User: The target is a probable chorismate pyruvate-lyase from Alcaligenaceae.

Target sequence: MIRNHHQSIWTSHPRPAVTSTQKKWLMRPGALTAGLRSFGSLELRVLAEFASGLTPDESTGLLRHVRSPIWVREVAMSINGLDCVVARSVTPLIASHGIWQGIRKLQSRPLADILYQDRSIVRSAFEVCQINRQMPIYATCHRVLKKACSYDKLLARRSVFWRQNTPLLVAECFLPSFWQIAG

Starting binder sequence: MKEALLKYLESVFGSEGERIFNGIVPYYQKKGKTLTEILFILEALLKDPELLEKVVEEAEKAQ

Computed backbone of the complex, before any changes:
Amino acid sequence: MIRNHHQSIWTSHPRPAVTSTQKKWLMRPGALTAGLRSFGSLELRVLAEFASGLTPDESTGLLRHVRSPIWVREVAMSINGLDCVVARSVTPLIASHGIWQGIRKLQSRPLADILYQDRSIVRSAFEVCQINRQMPIYATCHRVLKKACSYDKLLARRSVFWRQNTPLLVAECFLPSFWQIAG
Amino acid sequence: MKEALLKYLESVFGSEGERIFNGIVPYYQKKGKTLTEILFILEALLKDPELLEKVVEEAEKAQ
């Protein structure tokens, strides 16, 4: 059996160079959509939903072997027509047909609609990073930004929601337009 | 589920994903396994590529 070790660049503390605004949003408790609505009209669109093999980056969060079958949901969140956040959620494929099946039924509704109404769900502490090319969310962000990579300081957070010992990993990447609004 | 399982296999195995799907799924369905059970079997086989190939070859012979 090949050892499935992947050194994660995700950390529990923002780097000292992040601004106080960046630290605030990276570590903000509760539903991100609630915070985003304070800036204007929030729209959510589904970028993709698909089955895939688990990447090395996400295996450290989901605690499953690389290439394990997963269900993926990717969304963009816009404030007043400007794309501000990309979110990517991942759960074992079997779980998407069981305990986490609600994520398949959301359509364009926010994930918070199922997460914060069930008291049995426990959220891990946030991890944060500057994303890189080896992370699946990086490609997703670039499809949204539609430019060659001039956005090499994209900051993201992730956490795991646990329901009956079954993980749902959620990563949220703040796009450049968000910092202009929040900032 | 069946479409998602094919897409998963293609994501992991490329063009071989369809061969694995076409061998394994009908083989175990004839044995009374559900798609969920077949997914559990595939997750176990993922850990042992030599065994996976042997099972696919056996499934293809049974066709």

All structures and mutation effects here come from computation, and none is measured by experiment.

Does the binder mutation Tyr8Trp improve complementarity at the interface with the target?

Reply: Yes, predicted binding improves greatly. In the binder's first helix, Tyr8 lies against target Ser52, Gly53, Ser68 and Pro69 and hydrogen-bonds to the backbone of Arg67. Tryptophan keeps all of this except the Gly53 contact. Elsewhere, binder Ala4 now meets target Leu93 and binder Ser11 meets target Ser52, while binder Phe40 leaves target Ile94. The larger ring may cover this patch better and help seat the helix. This variant becomes the parent.

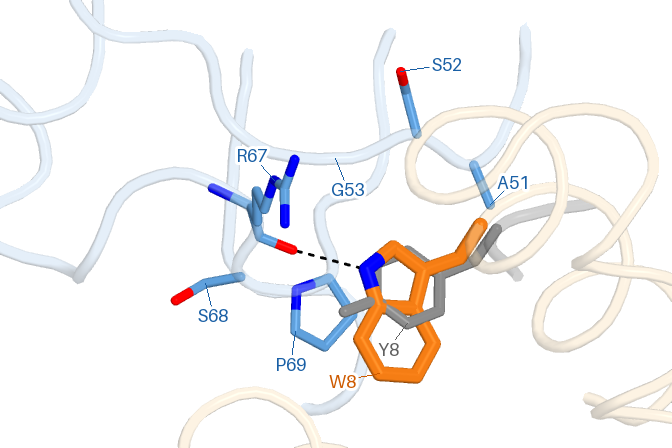
Tyr8Trp, with the old side chain in gray, the new one in orange, and target residues including Ser52, Arg67, Ser68 and Pro69 in blue. In every panel, a dashed line is a polar contact in that particular model; the discussion ignores those that don't recur across predictions.

User: Will Val12Gly let the binder engage the target more strongly?

Reply: No, it is predicted to engage far less strongly. Val12, in the first helix, rests against target Arg67. Glycine makes a backbone hydrogen bond to that residue instead, but binder Trp8 loses target Ser68 and binder Leu46 loses Arg67. Removing the side chain probably loosens the surrounding packing, and glycine also tends to destabilize helices.

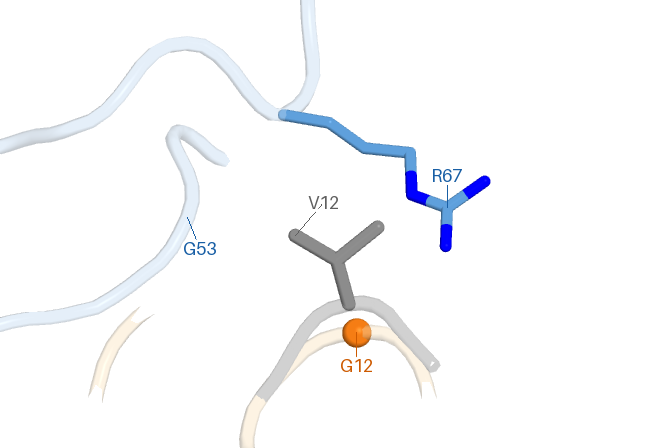
Val12Gly beside target Gly53 and Arg67.

User: Is the Leu39Lys variant a stronger binder?

Reply: No, it's predicted to be a much weaker binder. Leu39 reaches from the third helix to target Pro69 and Ile94, both nonpolar. The variant has no reliably modelled binding arrangement, so its contacts are unknown, but placing a charge against that patch is likely to be costly.

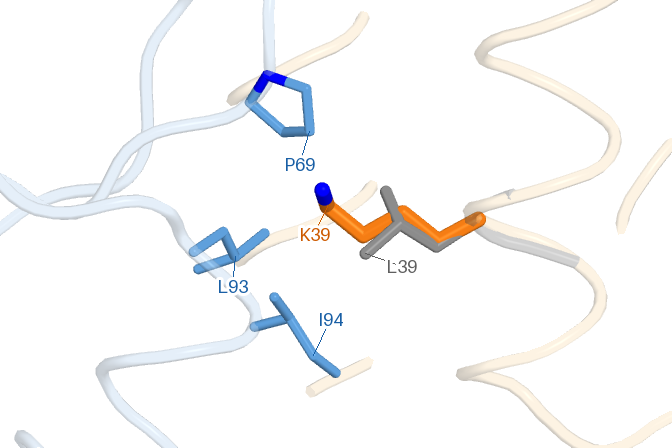
Leu39Lys laid onto the parent's pose, near target Pro69, Leu93 and Ile94.

User: How is the thermodynamic favorability of binding affected by Leu39Gln?

Reply: It goes down in the prediction. Glutamine touches target Pro69 and Ile94 just as leucine does, so the contacts alone don't explain the drop. A polar amide is presumably a poorer partner for these hydrocarbon side chains.

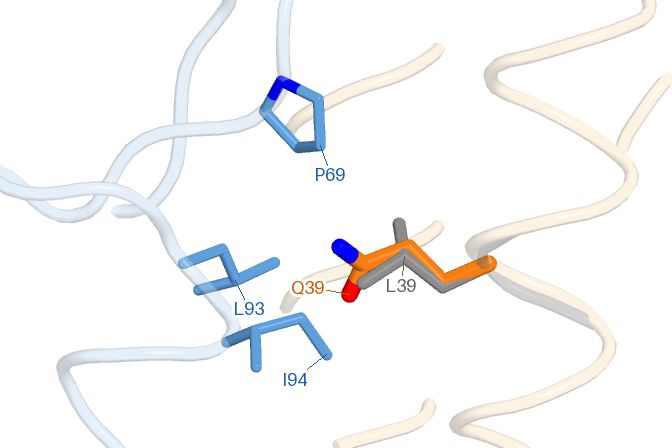
Leu39Gln with target Pro69, Leu93 and Ile94.

User: Does Ala4Lys improve the fit with the target?

Reply: No, predicted binding worsens sharply. In the parent, Ala4 of the first helix sits against target Leu93. With lysine, the binder cannot be placed with confidence. Target Arg104 is nearby, so repulsion between positive charges is a plausible cause, as is crowding by the long side chain.

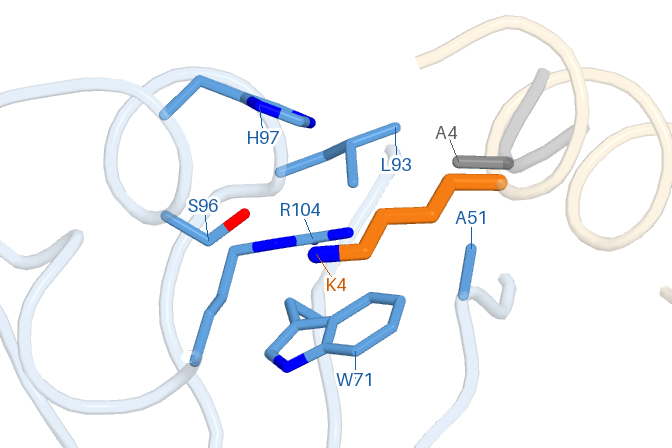
Ala4Lys superimposed on the parent's pose, with target residues including Trp71, Leu93, His97 and Arg104.

User: Will Thr36Ile let the binder hold the target more strongly?

Reply: No, about as strongly, according to the prediction. Either side chain at this third-helix position contacts target Ile94, and making it more hydrophobic brings no evident benefit. The parent keeps Thr36.

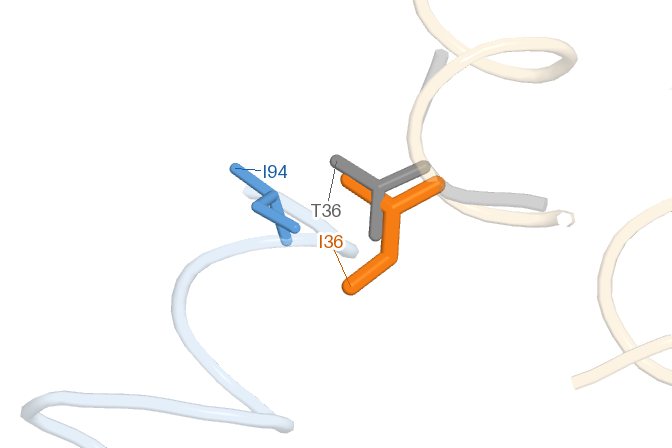
Thr36Ile next to target Ile94.

User: Is the Val12Arg variant a stronger binder?

Reply: No, it's expected to be far weaker. The mutation replaces a compact side chain lying against target Arg67 with a long, positive one, and no trustworthy complex emerges. Like charges may repel here. Together with the glycine result, this suggests that the position suits a modest nonpolar side chain.

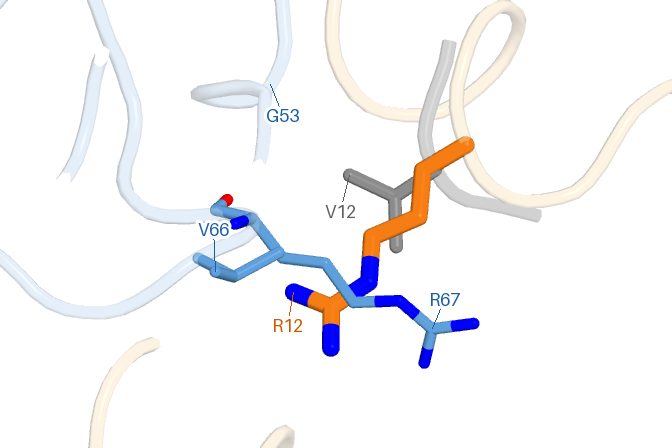
Val12Arg laid onto the parent's pose, beside target Gly53, Val66 and Arg67.

User: What does Trp8Ser do to the thermodynamic favorability of binding?

Reply: The computed favorability goes down steeply. Trp8 spans target Ser52, Ser68 and Pro69 and hydrogen-bonds to the Arg67 backbone. The serine variant's placement is too uncertain to assign contacts, but such a short side chain could probably neither cover that surface nor reach the backbone.

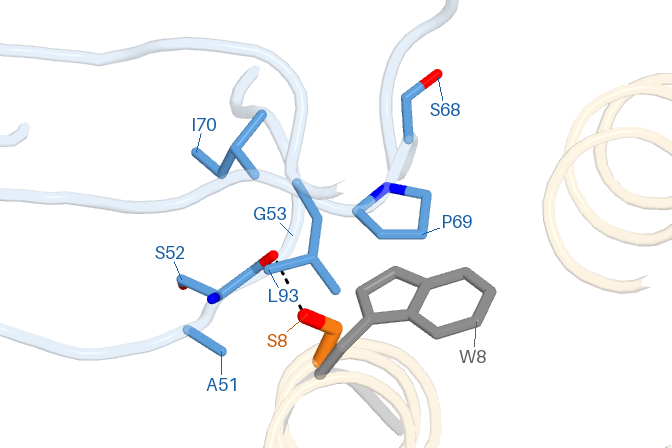
Trp8Ser among target residues including Ser52, Gly53, Ser68 and Pro69.

User: Does Trp8Met improve complementarity at the interface?

Reply: No, modelled binding worsens greatly, again without a dependable bound structure. Methionine is fairly large and hydrophobic, but it has neither a flat ring to lay against target Pro69 nor a side-chain donor for the Arg67 backbone. Hydrophobicity alone seems insufficient at binder position 8.

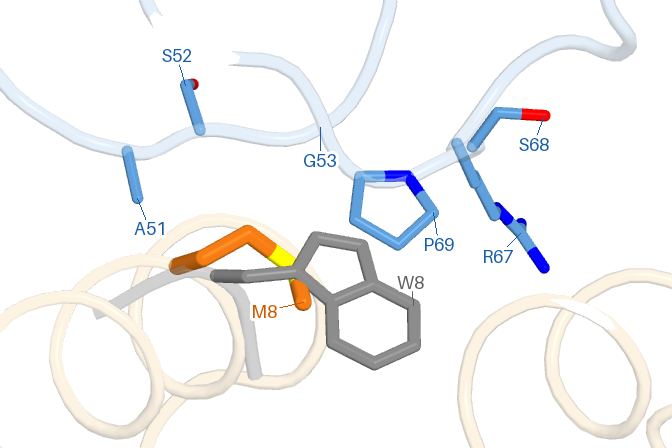
Trp8Met with target residues including Ser52, Arg67, Ser68 and Pro69.

User: Will Met1His let the binder engage the target more strongly?

Reply: No, less strongly in the prediction. Met1, in the loop at the binder's N-terminus, lies against target His97, whereas histidine only grazes it. Methionine's flexible, nonpolar chain may adapt to the target's ring better than a rigid, more polar side chain can.

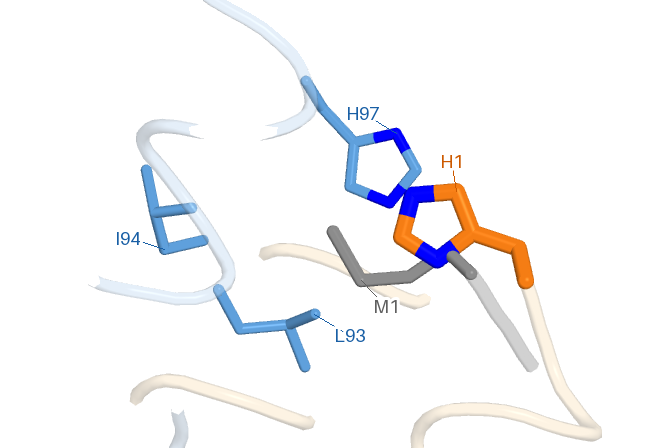
Met1His near target Leu93, Ile94 and His97.

User: Is the Glu43Ser variant a stronger binder?

Reply: No, it's predicted to be weaker. Glu43, in the third helix, leans on target Pro69, and serine hardly reaches it. No salt bridge is modelled for this glutamate, so its contribution may come from its length and the methylene groups it can offer the proline.

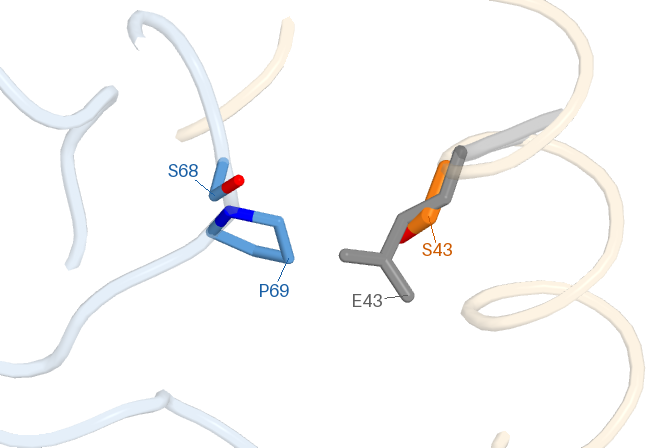
Glu43Ser beside target Ser68 and Pro69.

User: How is the favorability of binding affected by Glu43Ile?

Reply: It is predicted to go down a long way. Glutamate contacts target Pro69, but the isoleucine variant has no credible docked arrangement to compare. Its branching close to the backbone may fit poorly, or the site may need a polar tip.

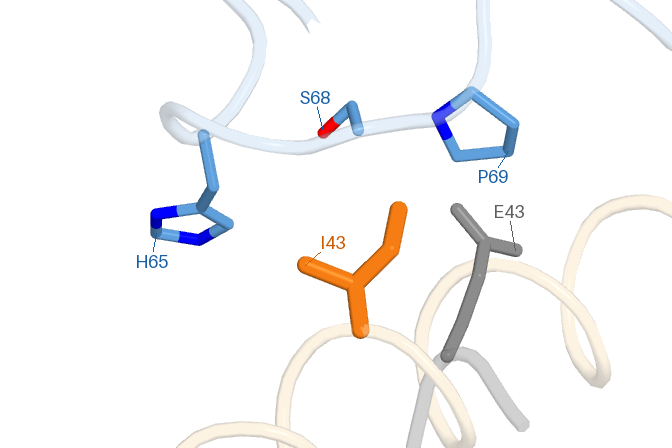
Glu43Ile with target His65, Ser68 and Pro69.

User: Does Met1Arg make the binder more complementary to the target?

Reply: No, predicted binding becomes much worse. The variant's position on the target is uncertain, so what replaces methionine's contact with target His97 is unknown. A charged group may be unwelcome beside that ring and the target's nonpolar Leu93 and Ile94.

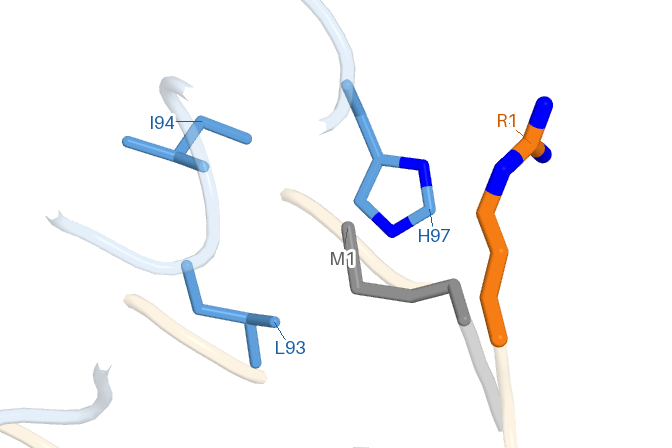
Met1Arg overlaid on the parent's pose, near target Leu93, Ile94 and His97.

User: Will Ala4Asp let the binder engage the target more strongly?

Reply: Yes, it is predicted to engage more strongly. Alanine touches only target Leu93. Aspartate keeps that contact, extends to target Ala51 and Trp71, hydrogen-bonds to His97 and forms a salt bridge with Arg104. A short, negative side chain appears to match both the space and the charge here, which also fits the poor result with lysine. This variant, carrying Trp8 and Asp4, becomes the parent.

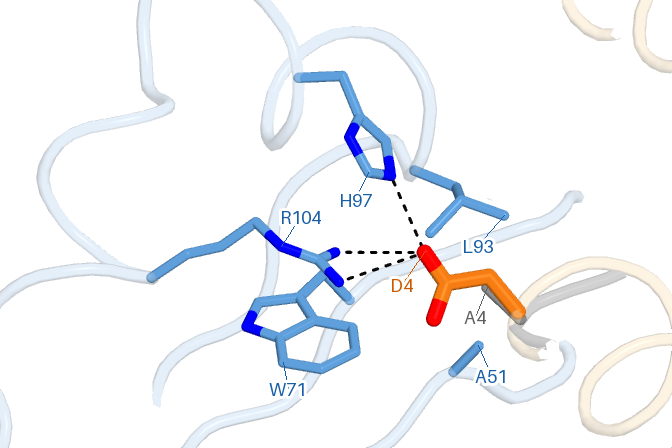
Ala4Asp among target Ala51, Trp71, Leu93, His97 and Arg104.

User: Is the Lys47Gln variant a stronger binder?

Reply: No, it's expected to bind about as well. Lysine and glutamine at this third-helix position both just brush target His65, so there seems to be little interaction to gain or lose. Lys47 stays.

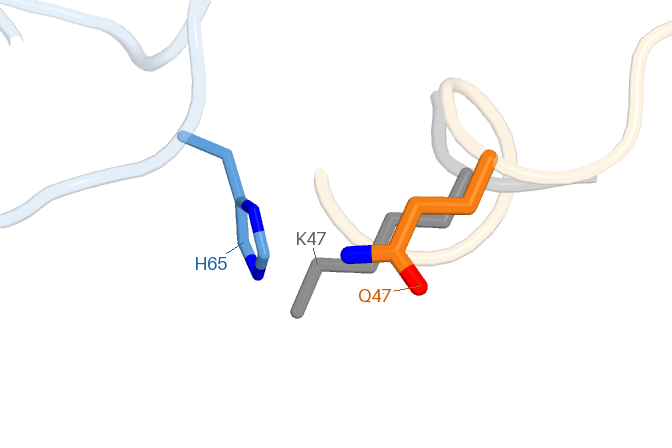
Lys47Gln near target His65.

User: How does Met1Thr affect the thermodynamic favorability of binding?

Reply: It goes down sharply in the prediction. Threonine scarcely reaches target His97, where methionine rests, and binder Asp4 loses its contact with target Trp71. A new hydrogen bond from binder Ser11 to target Ser52 does not compensate. As with histidine and arginine, the likely problem is the loss of a long, nonpolar side chain.

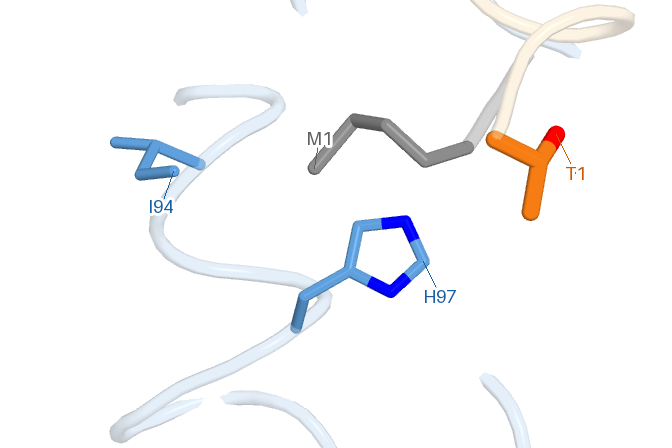
Met1Thr beside target Ile94 and His97.

User: Does Asp4Val improve complementarity at the interface?

Reply: No, computed binding worsens greatly. Valine retains the contacts with target Ala51, Trp71 and Leu93, but loses the hydrogen bond to His97 and the salt bridge with Arg104. Binder Ser11 gains a hydrogen bond to target Ser52, again without offsetting the loss. Since the packing partners are unchanged, aspartate's advantage probably lies in its polar interactions.

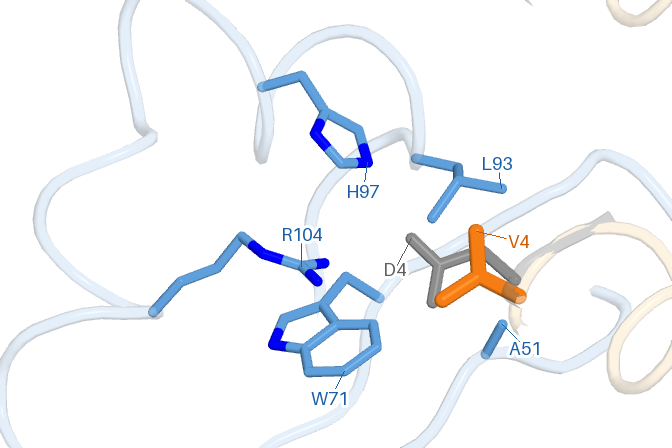
Asp4Val among target Ala51, Trp71, Leu93, His97 and Arg104.

User: Which design ranks best overall?

Reply: The variant combining Tyr8Trp and Ala4Asp. It is predicted to bind far better than the starting design, and its interface is modelled with confidence.

Its sequence: MKEDLLKWLESVFGSEGERIFNGIVPYYQKKGKTLTEILFILEALLKDPELLEKVVEEAEKAQ

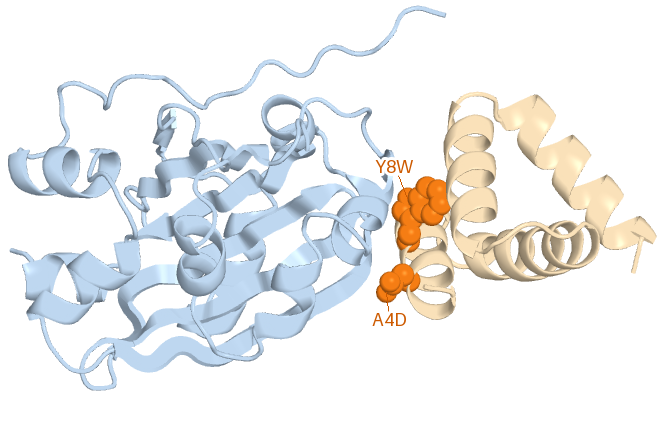
The whole final complex, with the target in pale blue, the binder in pale orange, and the side chains from Ala4Asp and Tyr8Trp as orange spheres.

User: What does this target want from a binder?

Reply: On the binder's first helix, the predictions favor a large aromatic hydrogen-bond donor at position 8, with tryptophan ahead of tyrosine, covering target Ser52, Ser68 and Pro69 and bonding to the Arg67 backbone. At position 4 they favor a short acidic side chain that pairs with target His97 and Arg104.

Around these, they favor nonpolar packing: binder Met1 on target His97, Val12 on target Arg67, and Leu39 on target Pro69 and Ile94. Binder Glu43, also against Pro69, ranks above both serine and isoleucine. Binder positions 36 and 47 each tolerate the one substitution tried. Binder Lys7, Ser11 and Leu46 also contact the target, but their preferences are untested.

The predictions argue against shrinking or removing the ring at position 8, lysine or valine at 4, glycine or arginine at 12, and polar or charged replacements at 1 and 39. Every mutation here that introduces lysine or arginine, at positions 1, 4, 12 and 39, is predicted to weaken binding greatly.